# Minibinder design review: an ASCH domain-containing protein

The target was an ASCH domain-containing protein from Piscirickettsiaceae.

Target sequence: MKALIIKQPWVDLILSGKKTWEMRSRPTNIRGRIGIIEQGTGLIVGEVKVSYSMPFEANELSSSFYYRNHRIKDIDVLKKYRHAWVFEDAKRYEKPIPYKHPQGAVVWVNIGEPACDSARIKGQQP

Starting binder sequence: QSPEDTQEQIRELIDAMQHIANKNGIDASFLNPDGSVNYAAVKRVFGKRSPQARYMLRKLEKLLRRQ

Every structure and binding outcome here was computed, not measured.

## Trial 1: A16I, Y55E, M56I

Binder Ala16 (helix 1) and Met56 (helix 3) rested against target Phe65. Binder Tyr55, on helix 3, hydrogen-bonded to target Trp21 and nestled among Trp21, Tyr52, Met54 and Val86.

These replacements greatly weakened predicted affinity and were dropped. No reliable complex emerged. Putting a charge in Tyr55's hydrophobic site was a plausible cause, though not an isolated one.

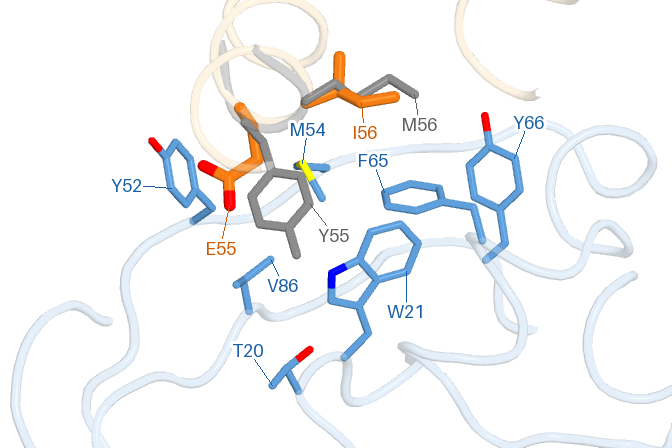
Y55E and M56I overlaid on the earlier pose near target Trp21, Tyr52 and Phe65, with old side chains gray, new ones orange and target residues blue. These views use one predicted model apiece and draw its polar contacts as dashes; a bond that most other predictions lack is treated as absent in the text.

## Trial 2: S36T, P51R, A53S

Binder Pro51, on helix 3, grazed target Tyr52, Ser53 and Met54. Binder Ser36 (loop) and Ala53 (helix 3) had no lasting contacts.

The variant was predicted to bind about as well as the starting design, which stayed. Binder Arg51 leaned on target Tyr52 and Met54 but approached the like-charged Arg31, while binder Gln52 lost contacts. Gains and losses may have cancelled.

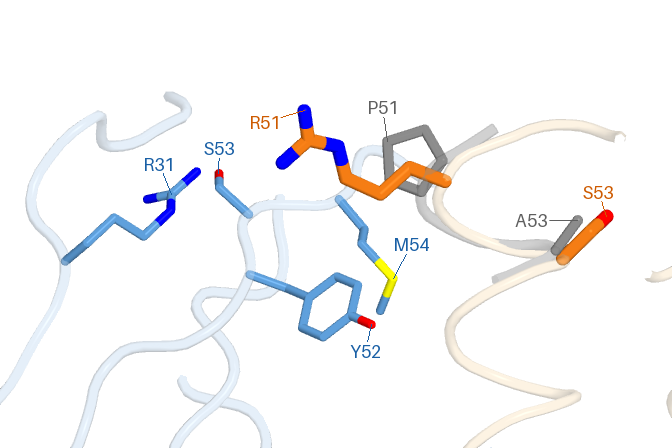
P51R and A53S with target Arg31, Tyr52, Ser53 and Met54.

## Trial 3: Q52M

Binder Gln52, on helix 3, lay against target Met54 and Phe56 and hydrogen-bonded to the Pro55 backbone.

With Q52M, the binder was expected to bind about as tightly, so glutamine stayed. Methionine added contact with target Trp21, perhaps offsetting the lost hydrogen bond.

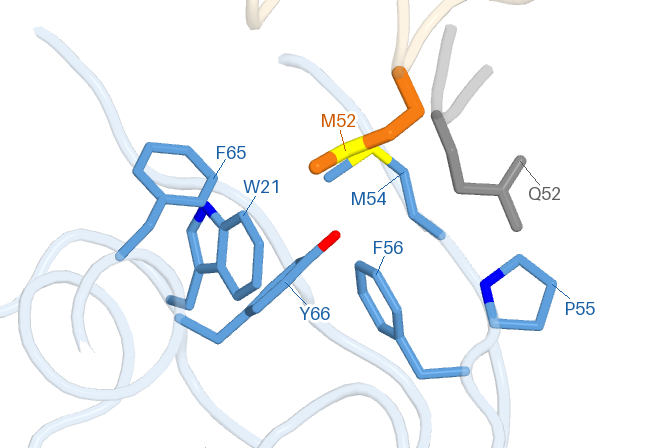
Q52M with target Trp21, Met54, Pro55 and Phe56.

## Trial 4: R54E

Binder Arg54, on helix 3, only brushed target Tyr52.

I read R54E as a large gain for predicted binding, and it became the best design so far. Glutamate settled against the tyrosine. That closer fit may have helped, as may removing a positive charge one turn from binder Arg58.

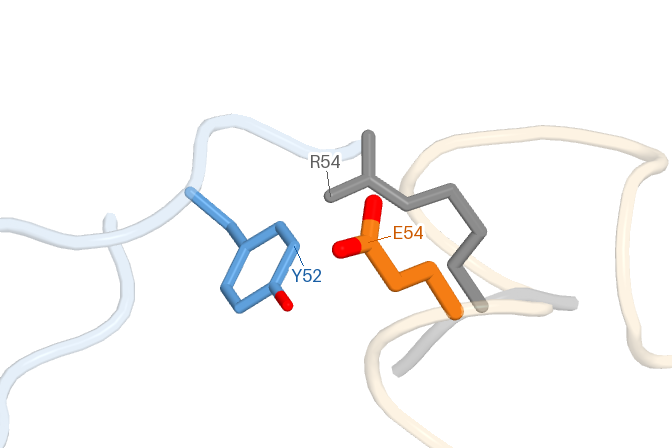
R54E with target Tyr52.

## Trial 5: E12V, P51M, Y55M

Binder Glu12, on helix 1, touched target Ser64 and Phe65 and formed a salt bridge with Arg68. Binder Pro51 skimmed target Tyr52 and Met54, and binder Tyr55 occupied the site at target Trp21.

The combination sharply weakened computed affinity and was discarded. It gave no dependable pose. Methionine is hydrophobic but lacks Tyr55's ring and hydroxyl, although losing Glu12's charge could also have mattered.

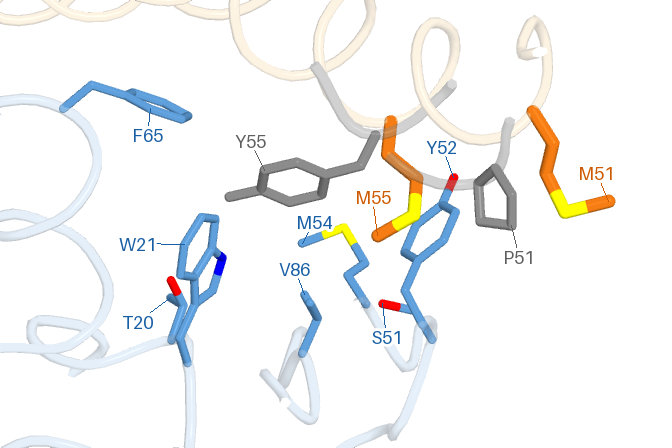
Y55M and P51M overlaid on the earlier pose near target Trp21, Tyr52 and Met54.

## Trial 6: L13D, R58N, K59N

Binder Leu13, on helix 1, contacted target Phe65. On helix 3, binder Arg58 hydrogen-bonded to target Tyr52 and paired with Glu88, while binder Lys59 just reached target Asn69.

The variant was predicted to bind far less tightly than the best design so far and was dropped. Its placement was uncertain. A carboxylate beside target Phe65 was a likely liability, but the replacements were not separated.

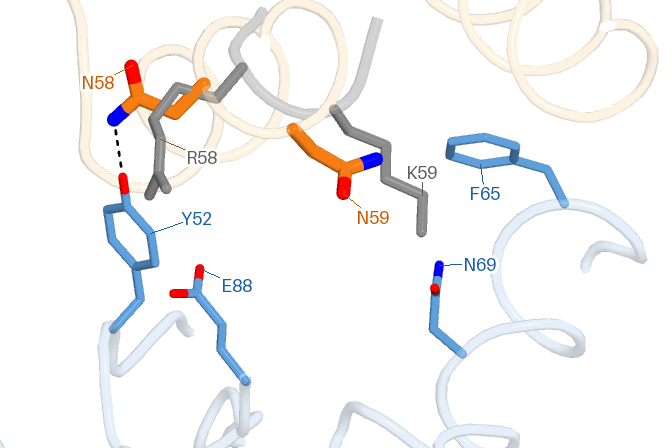
R58N and K59N with target Tyr52, Asn69 and Glu88.

## Trial 7: Q52I

Binder Gln52 still touched target Met54 and Phe56 and bonded to the Pro55 backbone.

With Q52I, the binder was expected to bind about as tightly, and glutamine again stayed. Isoleucine preserved the hydrophobic contacts without the hydrogen bond, suggesting that bond was dispensable.

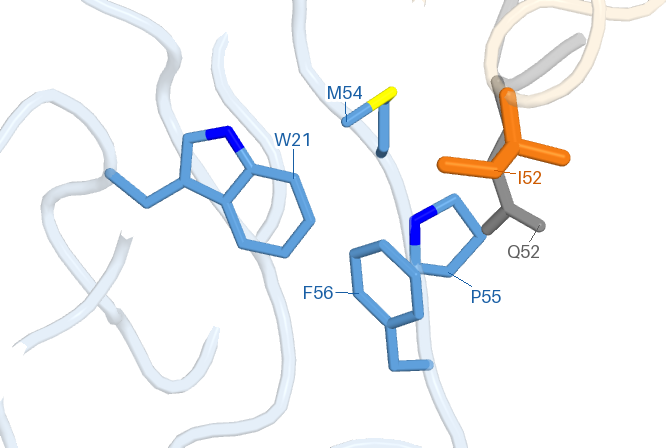
Q52I with target Met54, Pro55 and Phe56.

## Trial 8: R58P

Binder Arg58 made a hydrogen bond to target Tyr52 and a salt bridge to target Glu88.

As I saw it, R58P was a heavy loss for modelled binding, and it was rejected. No trustworthy complex resulted. Proline lacks the backbone amide hydrogen that helices rely on and probably distorted helix 3.

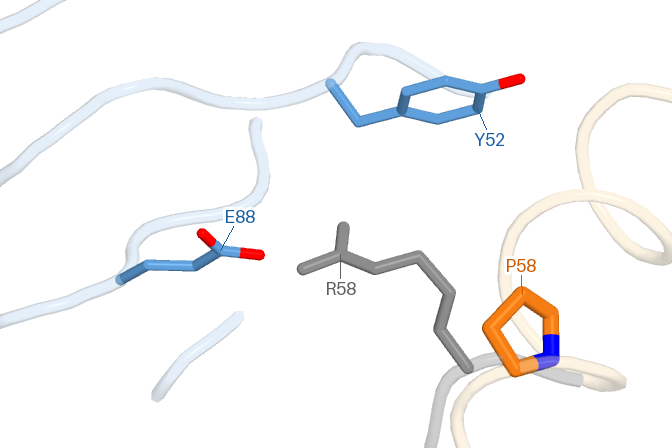
R58P with target Tyr52 and Glu88.

## Trial 9: A16Y

Binder Ala16 sat against target Phe65 and Tyr66.

A16Y greatly weakened predicted affinity, so alanine stayed. The binder could not be placed reliably, probably because tyrosine needed more room than those rings allowed.

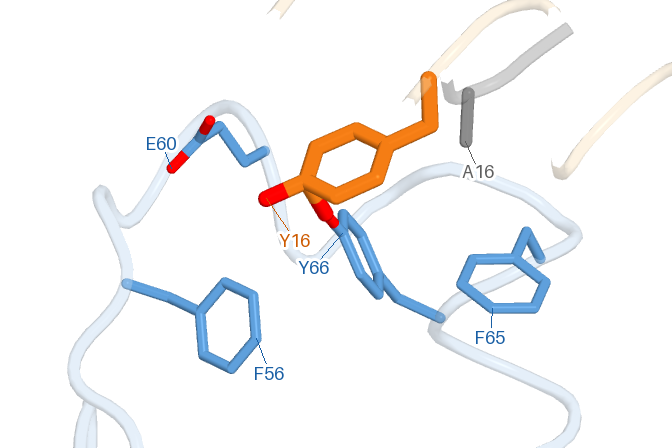
A16Y with target Phe56, Glu60, Phe65 and Tyr66.

## Trial 10: Y55I

Binder Tyr55 hydrogen-bonded to target Trp21 within the patch formed with Tyr52, Met54 and Val86.

The Y55I variant was predicted to bind far less tightly than the best design so far and was discarded. No convincing pose remained. This lone replacement suggested that hydrophobicity was insufficient without tyrosine's ring, reach or hydrogen bond.

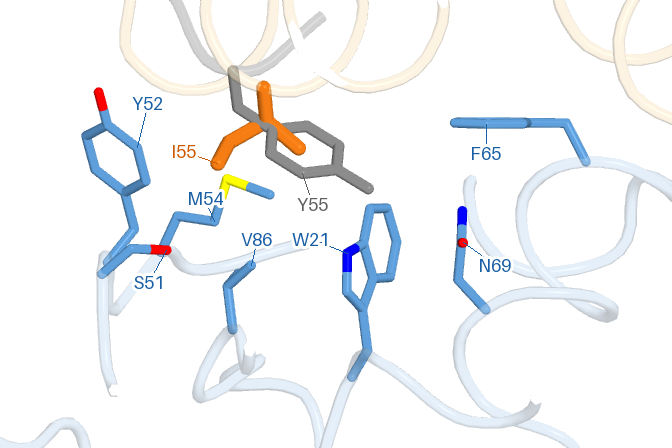
Y55I with target Trp21, Tyr52, Met54 and Val86.

## Trial 11: E8T, E54F, K62H

Binder Glu8 (helix 1) grazed target Arg68, binder Glu54 rested on target Tyr52, and binder Lys62 (helix 3) had no consistent partner.

With these replacements, the binder was expected to bind less tightly, and none was kept. Binder Phe54 still met target Tyr52, but binder Arg58 lost its salt bridge to target Glu88, which may have contributed.

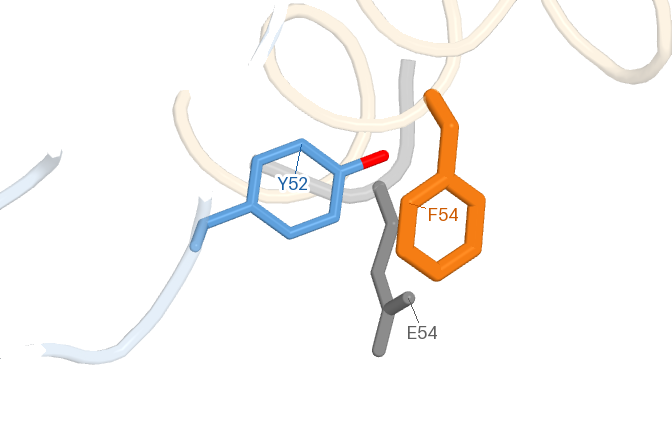
E54F with target Tyr52.

## Trial 12: Q52V

Binder Gln52 retained its contacts with target Met54, Phe56 and the Pro55 backbone.

I judged Q52V a gain for predicted binding, and it was carried forward. Valine kept the hydrophobic contacts without the hydrogen bond, and binder Met56 now reached target Tyr66. Since methionine and isoleucine had been neutral, valine's smaller size may have allowed closer seating.

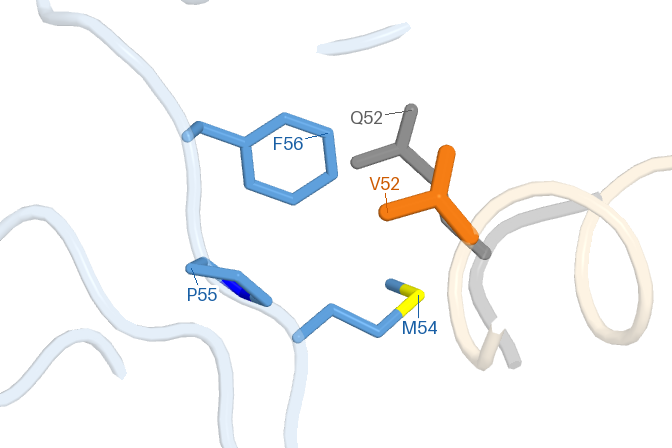
Q52V with target Met54, Pro55 and Phe56.

## Trial 13: P51D, M56F, R58S

Binder Pro51 lightly touched target Tyr52, Ser53 and Met54. Binder Met56 lay against target Phe65 and Tyr66, and binder Arg58 paired with target Glu88.

Together these improved predicted affinity, giving the new best design so far. Binder Asp51 formed a salt bridge with target Arg31, contacted Tyr52 and Ser53, and hydrogen-bonded to the Ser53 backbone. Binder Phe56 kept both aromatic partners, while Ser58 gave up the salt bridge.

On helix 1, the binder's Ala16 backbone gained a hydrogen bond to target Tyr66, binder His19 engaged target Glu60, and binder Asp5 and Gln9 left target Arg68. Charge pairing and aromatic packing plausibly outweighed the losses, but no single replacement could be credited.

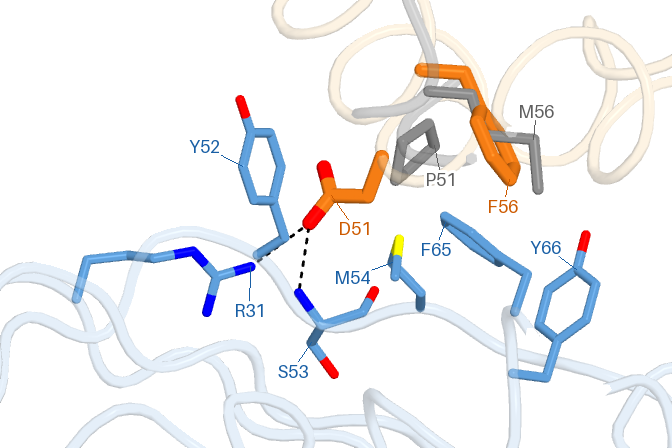
P51D and M56F with target Arg31, Ser53, Phe65 and Tyr66.

## Trial 14: E12Y, K23N, D51E

Binder Glu12 paired with target Arg68, and binder Lys23 (helix 1) touched target Asn59. Binder Asp51 engaged target Arg31, Tyr52 and Ser53.

The variant was predicted to bind much less tightly than the best design so far and was dropped. With no credible pose, the cause was unclear. Tyrosine removed a charge facing target Arg68, and glutamate may have been too long to reproduce aspartate's contacts.

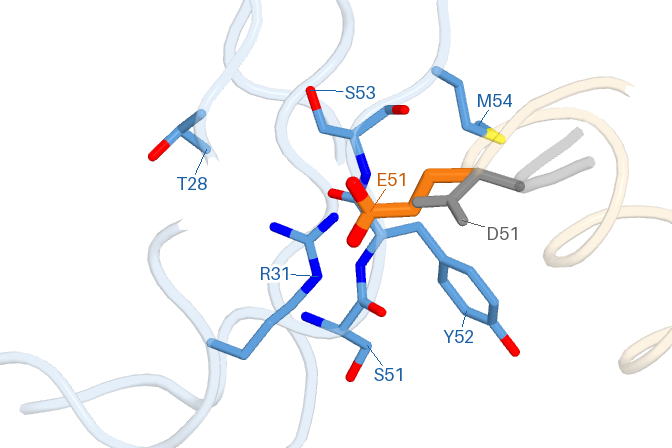
D51E overlaid on the earlier pose near target Arg31, Tyr52 and Ser53.

## Trial 15: E12D, A16S, F56M

Binder Glu12 bridged to target Arg68. Binder Ala16 and Phe56 both met target Phe65 and Tyr66, with the alanine's backbone bonding to Tyr66.

With these replacements, the binder was expected to bind far less tightly, and none was retained. Binder Asp12 and Ser16 preserved their contacts, but Met56 missed target Phe65, and binder His19 shifted its hydrogen bond from the backbone of target Glu60 to that of Asn59. Poorer nonpolar coverage of the aromatic pair was one possible explanation.

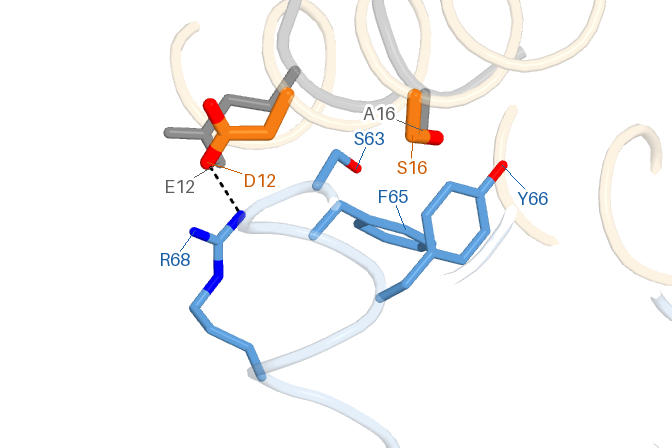
A16S and E12D with target Phe65, Tyr66 and Arg68.

## Trial 16: E54L

Binder Glu54 leaned against target Tyr52.

To my eye, E54L made little difference to predicted binding, so glutamate stayed. Leucine made the same contact, suggesting that R54E had owed more to removing arginine than to adding negative charge.

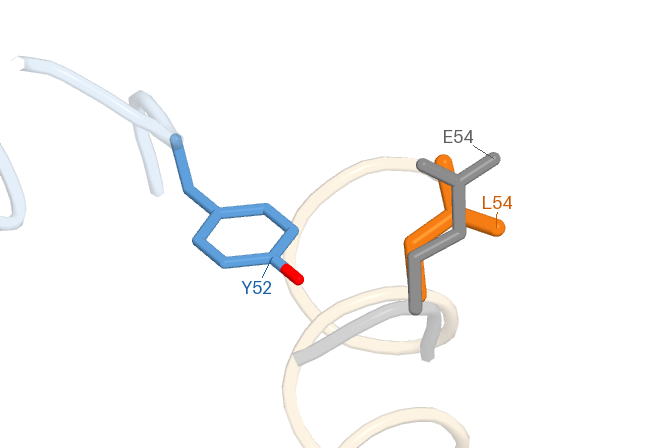
E54L with target Tyr52.

## Trial 17: R49Y

Binder Arg49, in a loop, lay against target Pro55, hydrogen-bonded to its backbone and formed a salt bridge with target Glu60.

R49Y severely weakened computed affinity and was rejected. Tyrosine still touched Pro55 but lost the polar links, and binder His19 disengaged from target Glu60. Arginine probably helped secure this edge of the interface.

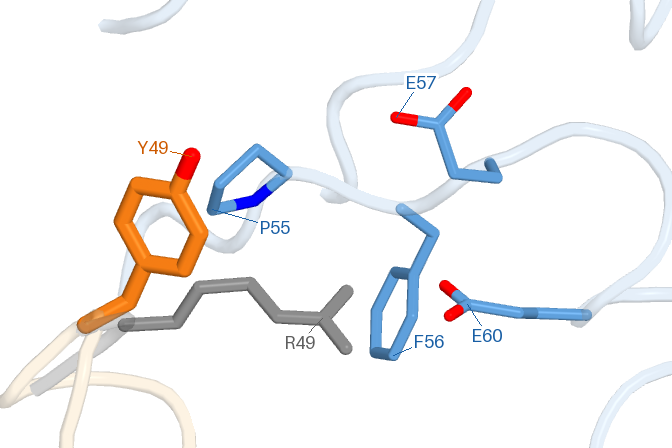
R49Y with target Pro55, Phe56, Glu57 and Glu60.

## The final design and what the target wanted

The best design overall carried P51D, Q52V, R54E, M56F and R58S. It had a confidently modelled interface and was predicted to bind far better than the start.

Final sequence: QSPEDTQEQIRELIDAMQHIANKNGIDASFLNPDGSVNYAAVKRVFGKRSDVAEYFLSKLEKLLRRQ

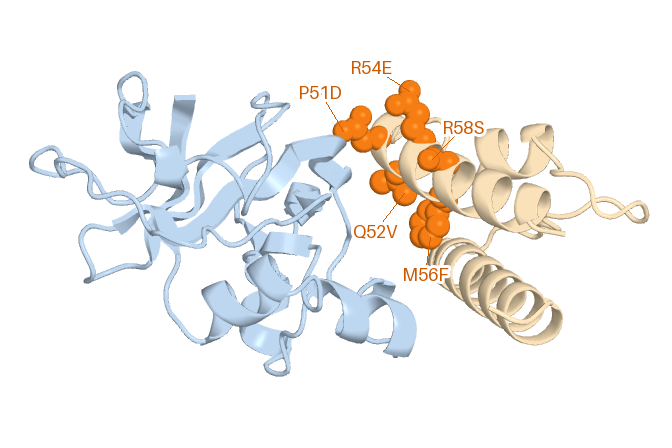
The final complex, with the target pale blue, the binder pale orange and side chains changed from the start as orange spheres.

On binder helix 3, the predictions favored tyrosine at 55 against target Trp21, compact valine at 52 against target Met54 and Phe56, and glutamate or leucine at 54 beside target Tyr52. They also favored, as a set, binder Asp51 facing target Arg31, binder Phe56 on target Phe65 and Tyr66, and binder Ser58, despite the lost salt bridge.

Elsewhere, they favored small binder Ala16 against that same aromatic pair and positively charged binder Arg49 reaching target Glu60. Binder Glu12 and Leu13 suited target Arg68 and Phe65, respectively, though neither was replaced alone. Binder His19, Ile20, Lys23 and Asn24 completed the interface around target Asn59 and Glu60.

The predictions argued against a bulky ring at binder position 16, proline at 58, a return to arginine at 54, and giving up Tyr55 or Arg49.